A Phenylalanine Between Strand and Loop: Redesigning a Minibinder Against a Nucleoside 2-Deoxyribosyltransferase

The most distinctive feature of this site is a phenylalanine where a lysine- and proline-bearing loop runs into a strand. It offers a binder two things at once: an aromatic ring to cover and a backbone to pair with. The target is nucleoside 2-deoxyribosyltransferase from Candidatus Paceibacterota, a member of an enzyme family that transfers deoxyribose between nucleobases. The binder is a 64-residue minibinder. All structures and outcomes here are computed, not measured: a model scores predicted interfaces, and whether any design really binds is unknown.

Target sequence: MKIFFSTSPRAKQDYSQEIERIYSYLDKNGLQLTDEIIRNVTEDEFYSWNDAQRKKYYVNTMHAIKKADICIFEATYPSLGVGHLINQALINGKPVITMYTNGKKPFMLDSADIDKITLVEYDKTNLETVLSSALEYAKEDSDVRFDFLISAAIGRYLNWISRVKKIPRSVFLRGMIEERMKADAEYGEV

Starting binder sequence: SVREIDGIKIYGPGKIYKVIVIVNGKRYEFKAEEVMVMPNVVIRTYDDELYFVFNPEKVEVIEL

A model of the two together, with the target as the first chain:
């Protein structure tokens, strides 16, 4: 399972221990990070970058988000950049975990479903437990809903095969698509 | 200052902005140091709070 994690480089001033605890948890639990740039850069280095370096960072970060199965953000430090990355993760259909501490909650205004974001508060004693629970929830929510109309003939076939094989119609359909995905060698190059 | 990167309008820092959004027919108003406008809106308020506005019907950003 691939994870994108990010936070504001400015958060390193007061939250460097928490940031490293998140990275260490992901490493120890066999979760593959799609990017570690925030772990390896100082705040001063990050904000001294020229335009070419900033563009390279942005391009690489977008690729890392697209590769991830789940995106995690530490958002205690209020940052427009973190907000942008959260939006990009949502646009790419990724489950989002947003973590904060010390009551520094980011606020959500919507008329729509915000269930794609798991927003959790942690403290110094429970960070790993909170992260573990959020990841377990996000794994369950990583599936996407897809609806389309089918003919009556297709409907009757799905009912018949579901009864004969003793599996749900959705399990049968998913299995067929998964087999086709494995057969399409060009898709594995994405 | 105001800049645009890949179709995303970014306001601030360095100035204060009044941000007006309409979501589900309800009007919200913010006093912000930074604003990012794209399909969703991200607002960092003058008192250092972060707001996400999903699927706004209207967004207006006014320099104060």
């Amino acid at each position: 399972m691939k994870i994108f994690f990010s936070t504001s480089p400015r958060a390193k001033q007061d939250y460097s221990q928490e940031i490293e605890r998140i990275y260490s948890y992901l490493d120890k639990n066999g979760l593959q990070l799609t990017d570690e740039i925030i772990r390896n850069v100082t705040e001063d280095e990050f904000y001294s970058w020229n335009d070419a370096q900033r563009k390279k960072y942005y391009v690489n970060t977008m690729h890392a988000i697209k590769k991830a199965d789940i995106c995690i953000f530490e958002a205690t430090y209020p940052s427009l950049g973190v907000g942008h990355l959260i939006n990009q993760a949502l646009i790419n259909g990724k489950p989002v975990i947003t973590m904060y501490t010390n009551g520094k909650k980011p606020f959500m205004l919507d008329s729509a479903d915000i269930d794609k974001i798991t927003l959790v508060e942690y403290d110094k004693t429970n960070l790993e437990t909170v992260l573990s629970s959020a990841l377990e929830y996000a794994k369950e929510d990583s599936d996407v809903r897809f609806d389309f109309l089918i003919s009556a003939a297709i409907g009757r076939y799905l009912n018949w095969i579901s009864r004969v094989k003793k599996i749900p119609r959705s399990v049968f359909l998913r299995g067929m698509i998964e087999e086709r995905m494995k057969a399409d060698a060009e898709y594995g190059e994405v | 200052s105001v800049r645009e990167i890949d179709g995303i309008k970014i306001y601030g820092p360095g100035k204060i902005y009044k941000v007006i959004v309409i979501v589900n027919g309800k009007r919200y108003e913010f006093k912000a140091e930074e604003v990012m406008v794209m399909p969703n809106v991200v607002i960092r308020t003058y008192d250092d709070e972060l707001y996400f506005v999903f699927n706004p019907e209207k967004v207006e950003v006014i320099e104060l």

That phenylalanine is the target's F107. Beside it run M108, L109 and D110 on the same strand, the loop residues K104, K105 and P106, and a helical face with L80, G83, H84, I86 and N87. The binder answers with a sheet. In the starting model its strand 6 pairs backbone to backbone with the target's strand, through L50, F52 and F54, while strands 4 and 5 lie mostly over the helix. Each variant below is made from the running best, which at first is the starting design.

Variant 1. The mutation is N40D, in a binder loop near the target's helix. It underperforms the running best in silico, so the starting design stays. N40 makes only slight contact with the target's N87, and the model does not place D40 confidently enough to read its contacts. The swap keeps the size and adds a negative charge, which probably finds no partner beside a neutral asparagine.

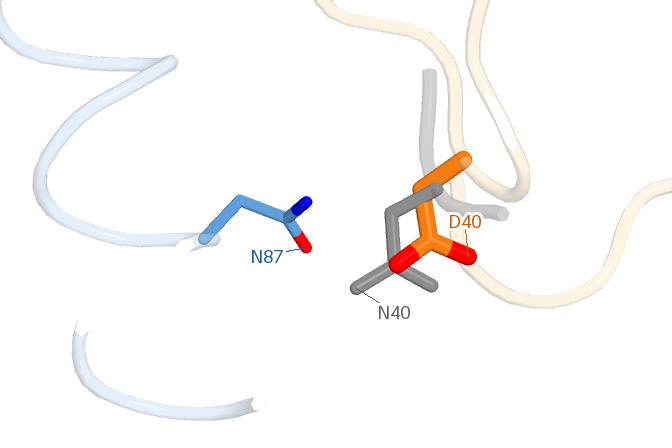
Close-up of N40D, with the old side chain in gray, the new one in orange and the target's N87 in blue. In every panel, a dashed line is a polar contact in that particular model; the description keeps to bonds found in a majority of the models.

Variant 2. E34V changes a residue on the binder's strand 4. It is expected to reduce affinity by a large margin and is not kept. E34 rests against the target's L80, so a greasy valine might look like the more natural neighbor. The modelled position of V34 is too uncertain to show what replaces that contact. One inference is that the glutamate's charge is useful here, though the recorded contact with L80 does not show how.

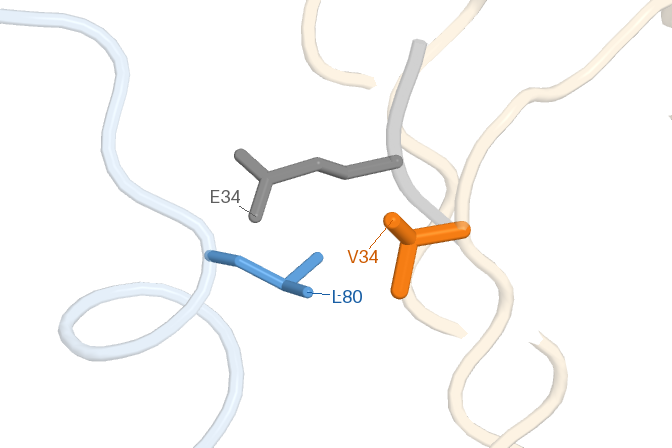
Close-up of E34V beside the target's L80.

Variant 3. L50E places an acid on strand 6, the binder strand that pairs with the target. It falls far below the running best in silico, and L50 is retained. L50 packs against the target's P106 and shares a backbone pairing with F107. No reliable contacts can be read for E50. A charged side chain is likely a poor substitute for leucine against a nonpolar proline.

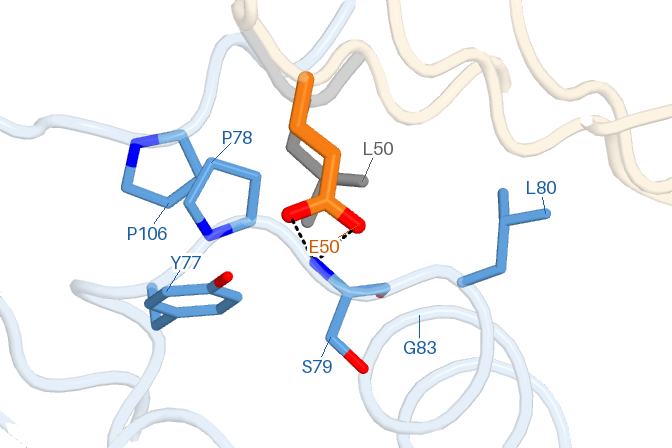
Close-up of L50E among the target's Y77, P78, S79, L80, G83 and P106.

Variant 4. F52Y adds a single hydroxyl to an aromatic ring in the middle of strand 6. The variant underperforms in silico, and the running best is unchanged. F52 packs on the target's G83, I86 and M108, while its backbone pairs with F107 and L109. The model gives no dependable view of Y52. The likely cost is a polar group brought into largely nonpolar surroundings.

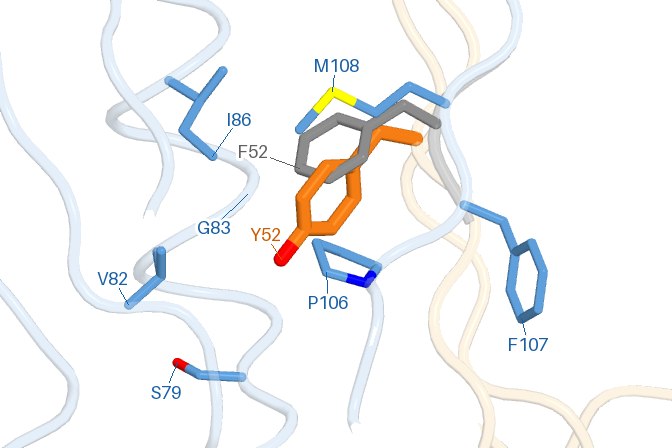
Close-up of F52Y, with the target's S79, V82, G83, I86, P106, F107 and M108.

Variant 5. L50Y returns to position 50 with an aromatic side chain. It is expected to reduce affinity, though not as severely as L50E, and it is set aside. The leucine it replaces packs on the target's P106, with its backbone paired to F107; where Y50 settles is unclear. Tyrosine is bulkier than leucine and carries a hydroxyl, and either property could disturb this contact.

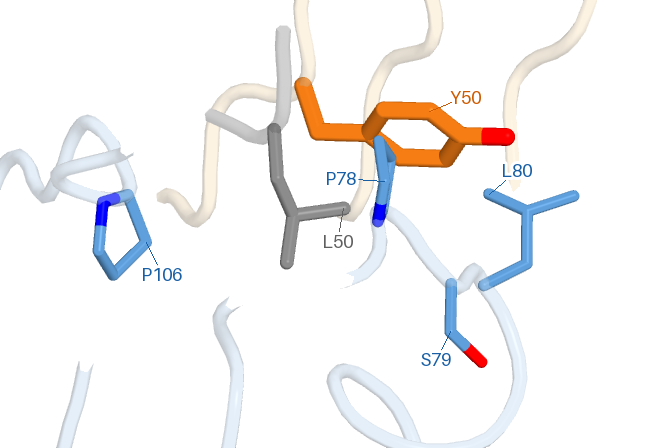
Close-up of L50Y near the target's P78, S79, L80 and P106.

Variant 6. E34F puts a large aromatic ring at position 34 on strand 4. Its predicted affinity is far lower, and the glutamate stays. The original side chain packs on the target's L80, but no trustworthy contact can be assigned to F34. Like valine before it, phenylalanine removes the negative charge, so that loss remains a plausible shared cause.

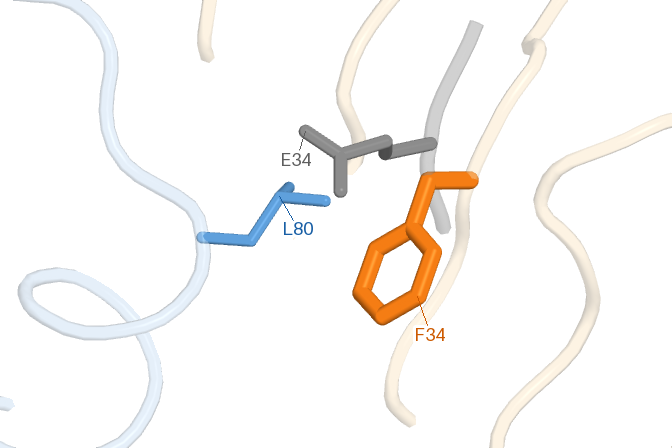
Close-up of E34F beside the target's L80.

Variant 7. F52W enlarges the central aromatic of strand 6. This one underperforms the running best in silico and is not carried forward. F52 already fills a place against the target's G83, I86 and M108, and the model leaves W52 without a well-defined position. Tryptophan is larger than phenylalanine and probably asks for more room than this site gives.

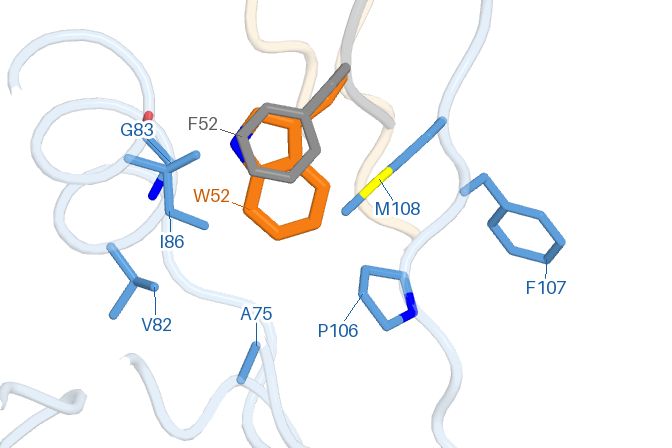
Close-up of F52W, with the target's A75, V82, G83, I86, P106, F107 and M108.

Variant 8. Y28H exchanges one ring for a smaller, more polar one on strand 4. It performs on a par with the running best in silico, so the design is left as it was. Y28 packs on the target's L109, and H28 does the same. The preserved contact fits the level outcome: either ring seems able to cover this leucine.

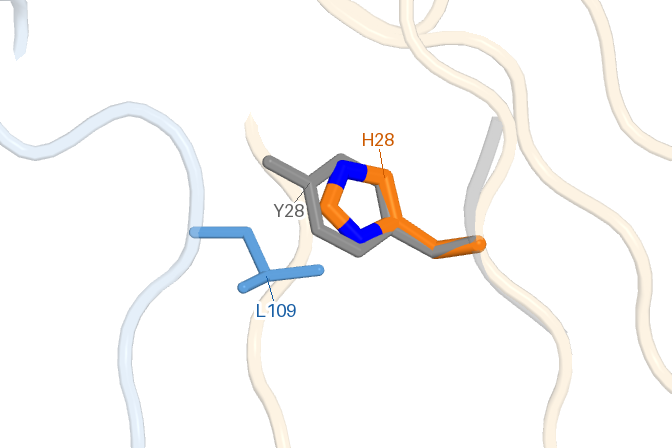
Close-up of Y28H against the target's L109.

Variant 9. E34M offers position 34 a long, flexible, nonpolar side chain. It is expected to reduce affinity, by less than the valine or phenylalanine did, and E34 remains. The glutamate's contact with the target's L80 is again replaced by something the model cannot resolve. Three uncharged, nonpolar replacements have now fallen short here, which strengthens the inference that the acid matters, without revealing its partner.

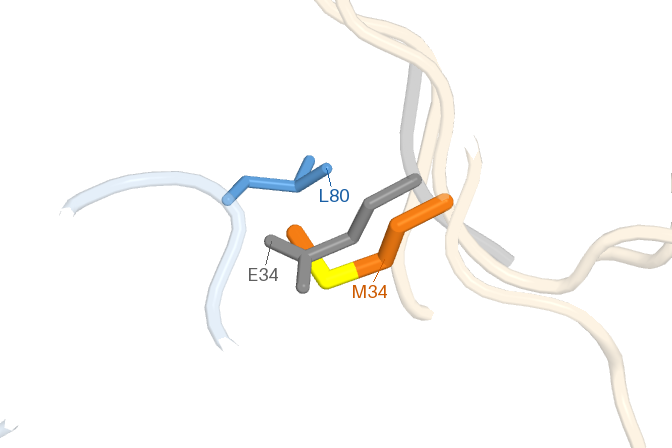
Close-up of E34M beside the target's L80.

Variant 10. N40G strips the side chain from the loop position tried in the first variant. It outperforms in silico and becomes the running best. The slight touch on the target's N87 disappears. Elsewhere, the backbones of F54 and N55 gain hydrogen bonds to the target's D110, while F54 loses its backbone pairing with L109. Glycine is small and flexible, which may let the binder settle differently, but the link to those distant changes is uncertain.

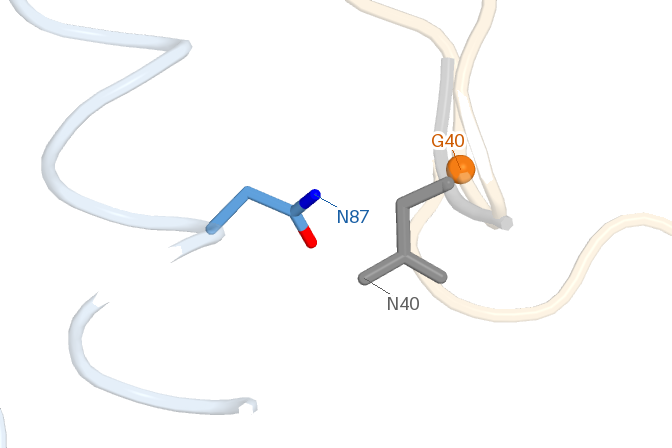
Close-up of N40G near the target's N87.

Variant 11. P39T alters the loop residue next to the new G40. It underperforms the running best in silico, and P39 is kept. The proline has no lasting contact with the target; T39 manages only a light brush with I91. Meanwhile L50 moves its packing from the target's P106 to S79. Losing a nonpolar contact for one with a polar serine may account for part of the drop.

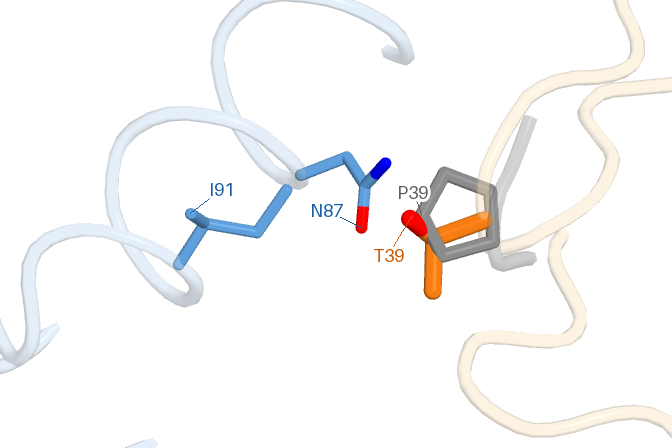
Close-up of P39T, with the target's N87 and I91.

Variant 12. V23H sits on strand 3, at the edge of the interface. It is expected to reduce affinity strongly, and the valine stays. V23 packs on the target's D110, whereas H23 only grazes L109 and D110. The backbone hydrogen bonds from F54 and N55 to D110 vanish as well, although the backbone of P39 gains one to N87. Histidine is bulkier and more polar than valine, which may be what upsets this corner.

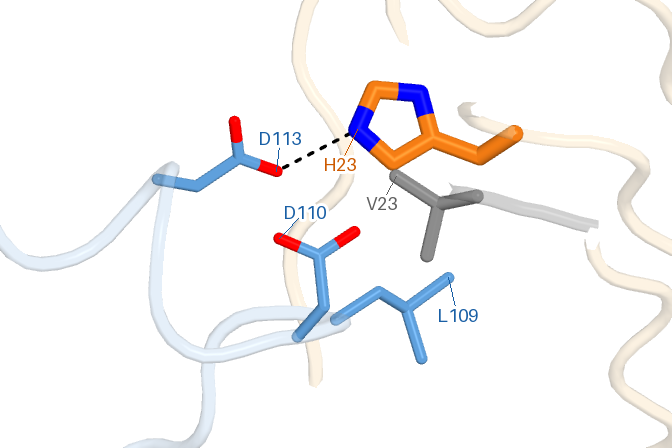
Close-up of V23H, with the target's L109, D110 and D113.

Variant 13. R44Q shortens and neutralizes a residue on strand 5. It falls well short of the running best in silico, and R44 is retained. The arginine packs on the target's P78; the contacts of Q44 cannot be judged from its uncertain placement. Glutamine is polar but smaller, so it probably offers the proline less to pack against.

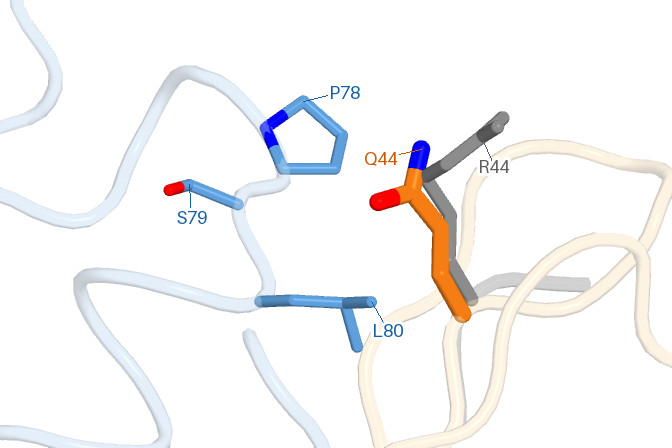
Close-up of R44Q, with the target's P78, S79 and L80.

Variant 14. R44F tries an aromatic ring at the same strand 5 position. It outperforms by a large margin in silico and is the new running best. Curiously, F44 itself makes only light contact with the target's L80, and R44's packing on P78 is gone. Around it, F30 now packs on F107, and I43 takes over from V42 against L80 and G83, while E49 loses its packing on F107. A nonpolar ring plausibly suits this greasy region, but the gain appears to lie in the rearrangement more than in F44's own contact.

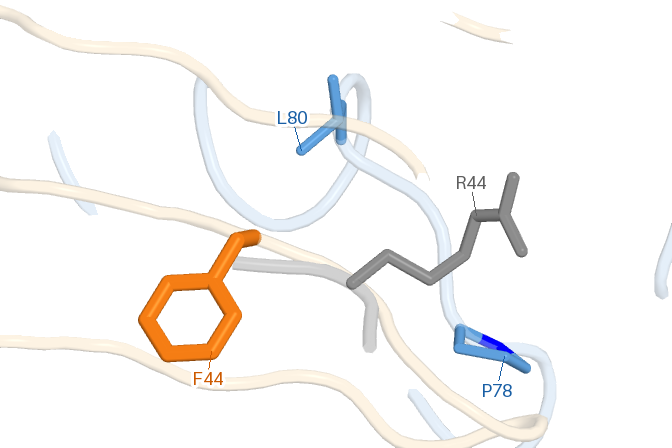
Close-up of R44F, with the target's P78 and L80.

Variant 15. V41H introduces a ring that can hydrogen-bond on strand 5. It is expected to reduce affinity greatly, and V41 remains. On paper the contacts improve: V41 packs on the target's N87, and H41 both packs there and forms a hydrogen bond to it, while F52 adds packing on P106. These contacts do not explain the loss. A hidden cost of placing a more polar side chain here is possible, but not shown.

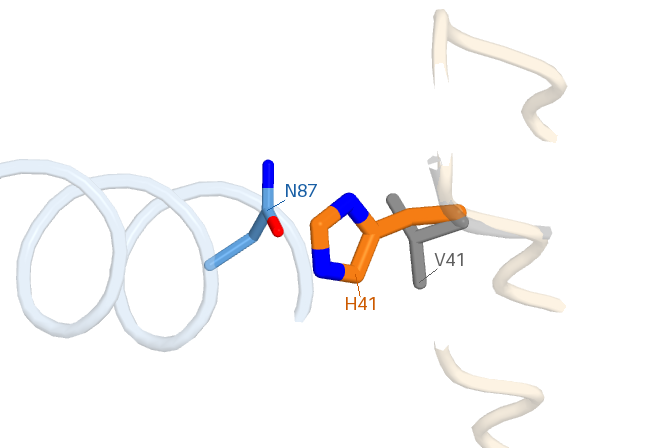
Close-up of V41H against the target's N87.

Variant 16. E49R reverses the charge at the start of strand 6. It outperforms in silico and becomes the running best. In the model it replaces, E49 only skims the target's P78. R49 packs on F107, and its side chain hydrogen-bonds to the backbone of K105. Arginine is long and can both bond and pack, which probably serves this spot better than the shorter acid, even with lysines nearby.

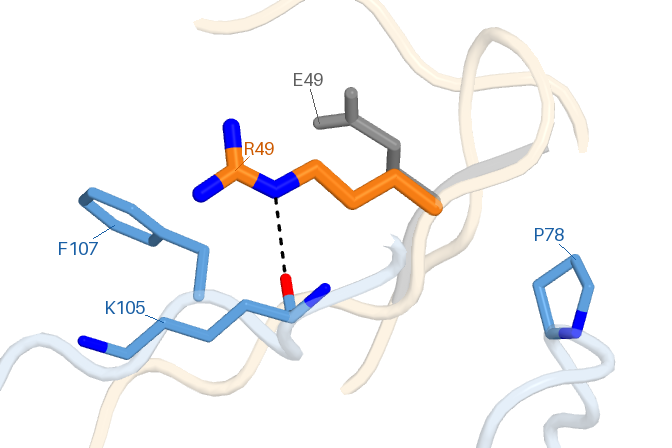
Close-up of E49R, with the target's P78, K105 and F107.

Variant 17. I8V trims one carbon from a strand 2 residue at the margin. It matches the running best in silico, and I8 is kept. I8 scarcely reaches the target's H84, and V8 has no lasting contact at all. With so little at stake in either case, the even result is unsurprising.

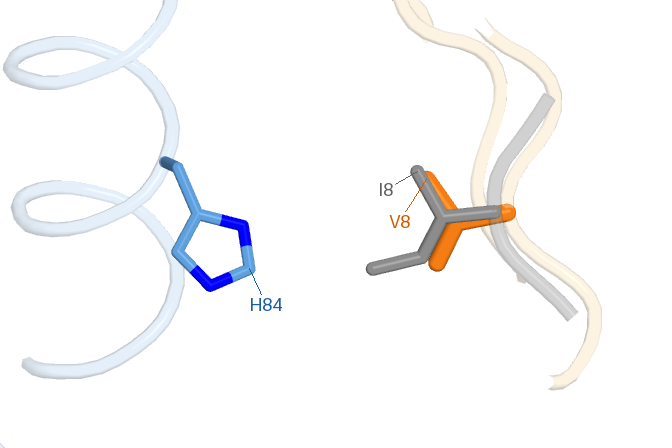
Close-up of I8V near the target's H84.

The overall best is the design carrying N40G, R44F and E49R, which outperforms the starting design by a large margin in silico.

Final binder sequence: SVREIDGIKIYGPGKIYKVIVIVNGKRYEFKAEEVMVMPGVVIFTYDDRLYFVFNPEKVEVIEL

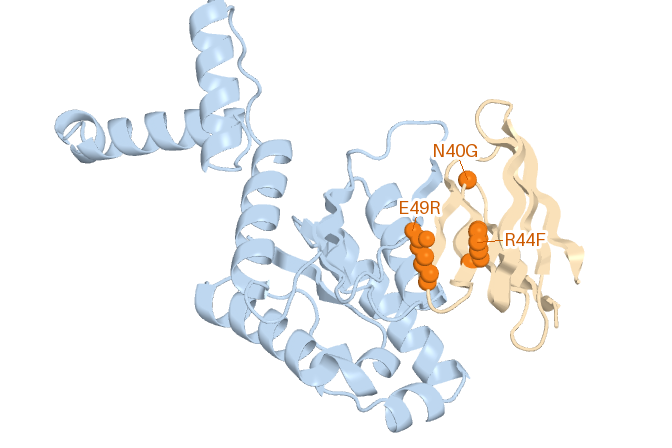
The whole final complex, with the target in pale blue, the binder in pale orange and the side chains that differ from the start as orange spheres.

What this target wants, as far as the predictions go, is a binder strand paired along F107 to L109 with nonpolar side chains beside it. Strand 6 carries most of this. The predictions favor phenylalanine at 52, against G83, I86 and M108, over both tyrosine and tryptophan, and leucine at 50 over an acid or a tyrosine. At 49 they favor arginine, which reaches F107 and the backbone of K105.

Over the helix, the requirements are less uniform. Position 34 favors glutamate over three nonpolar side chains despite facing L80, for reasons the contacts leave open. Position 44 favors phenylalanine, then arginine, with glutamine well behind. Valine is preferred to histidine at 41 and 23, even though histidine gains a hydrogen bond at 41. In the loop, glycine at 40 is favored over asparagine, and aspartate is best avoided; the neighboring proline at 39 is preferred to threonine. Positions 28 and 8 tolerate the one change tried at each.

The broader lesson is to protect the nonpolar core and the strand pairing, avoid adding charge or bulk there, and use a long side chain that can both pack and hydrogen-bond near the lysine loop. An added contact alone does not guarantee a better predicted binder.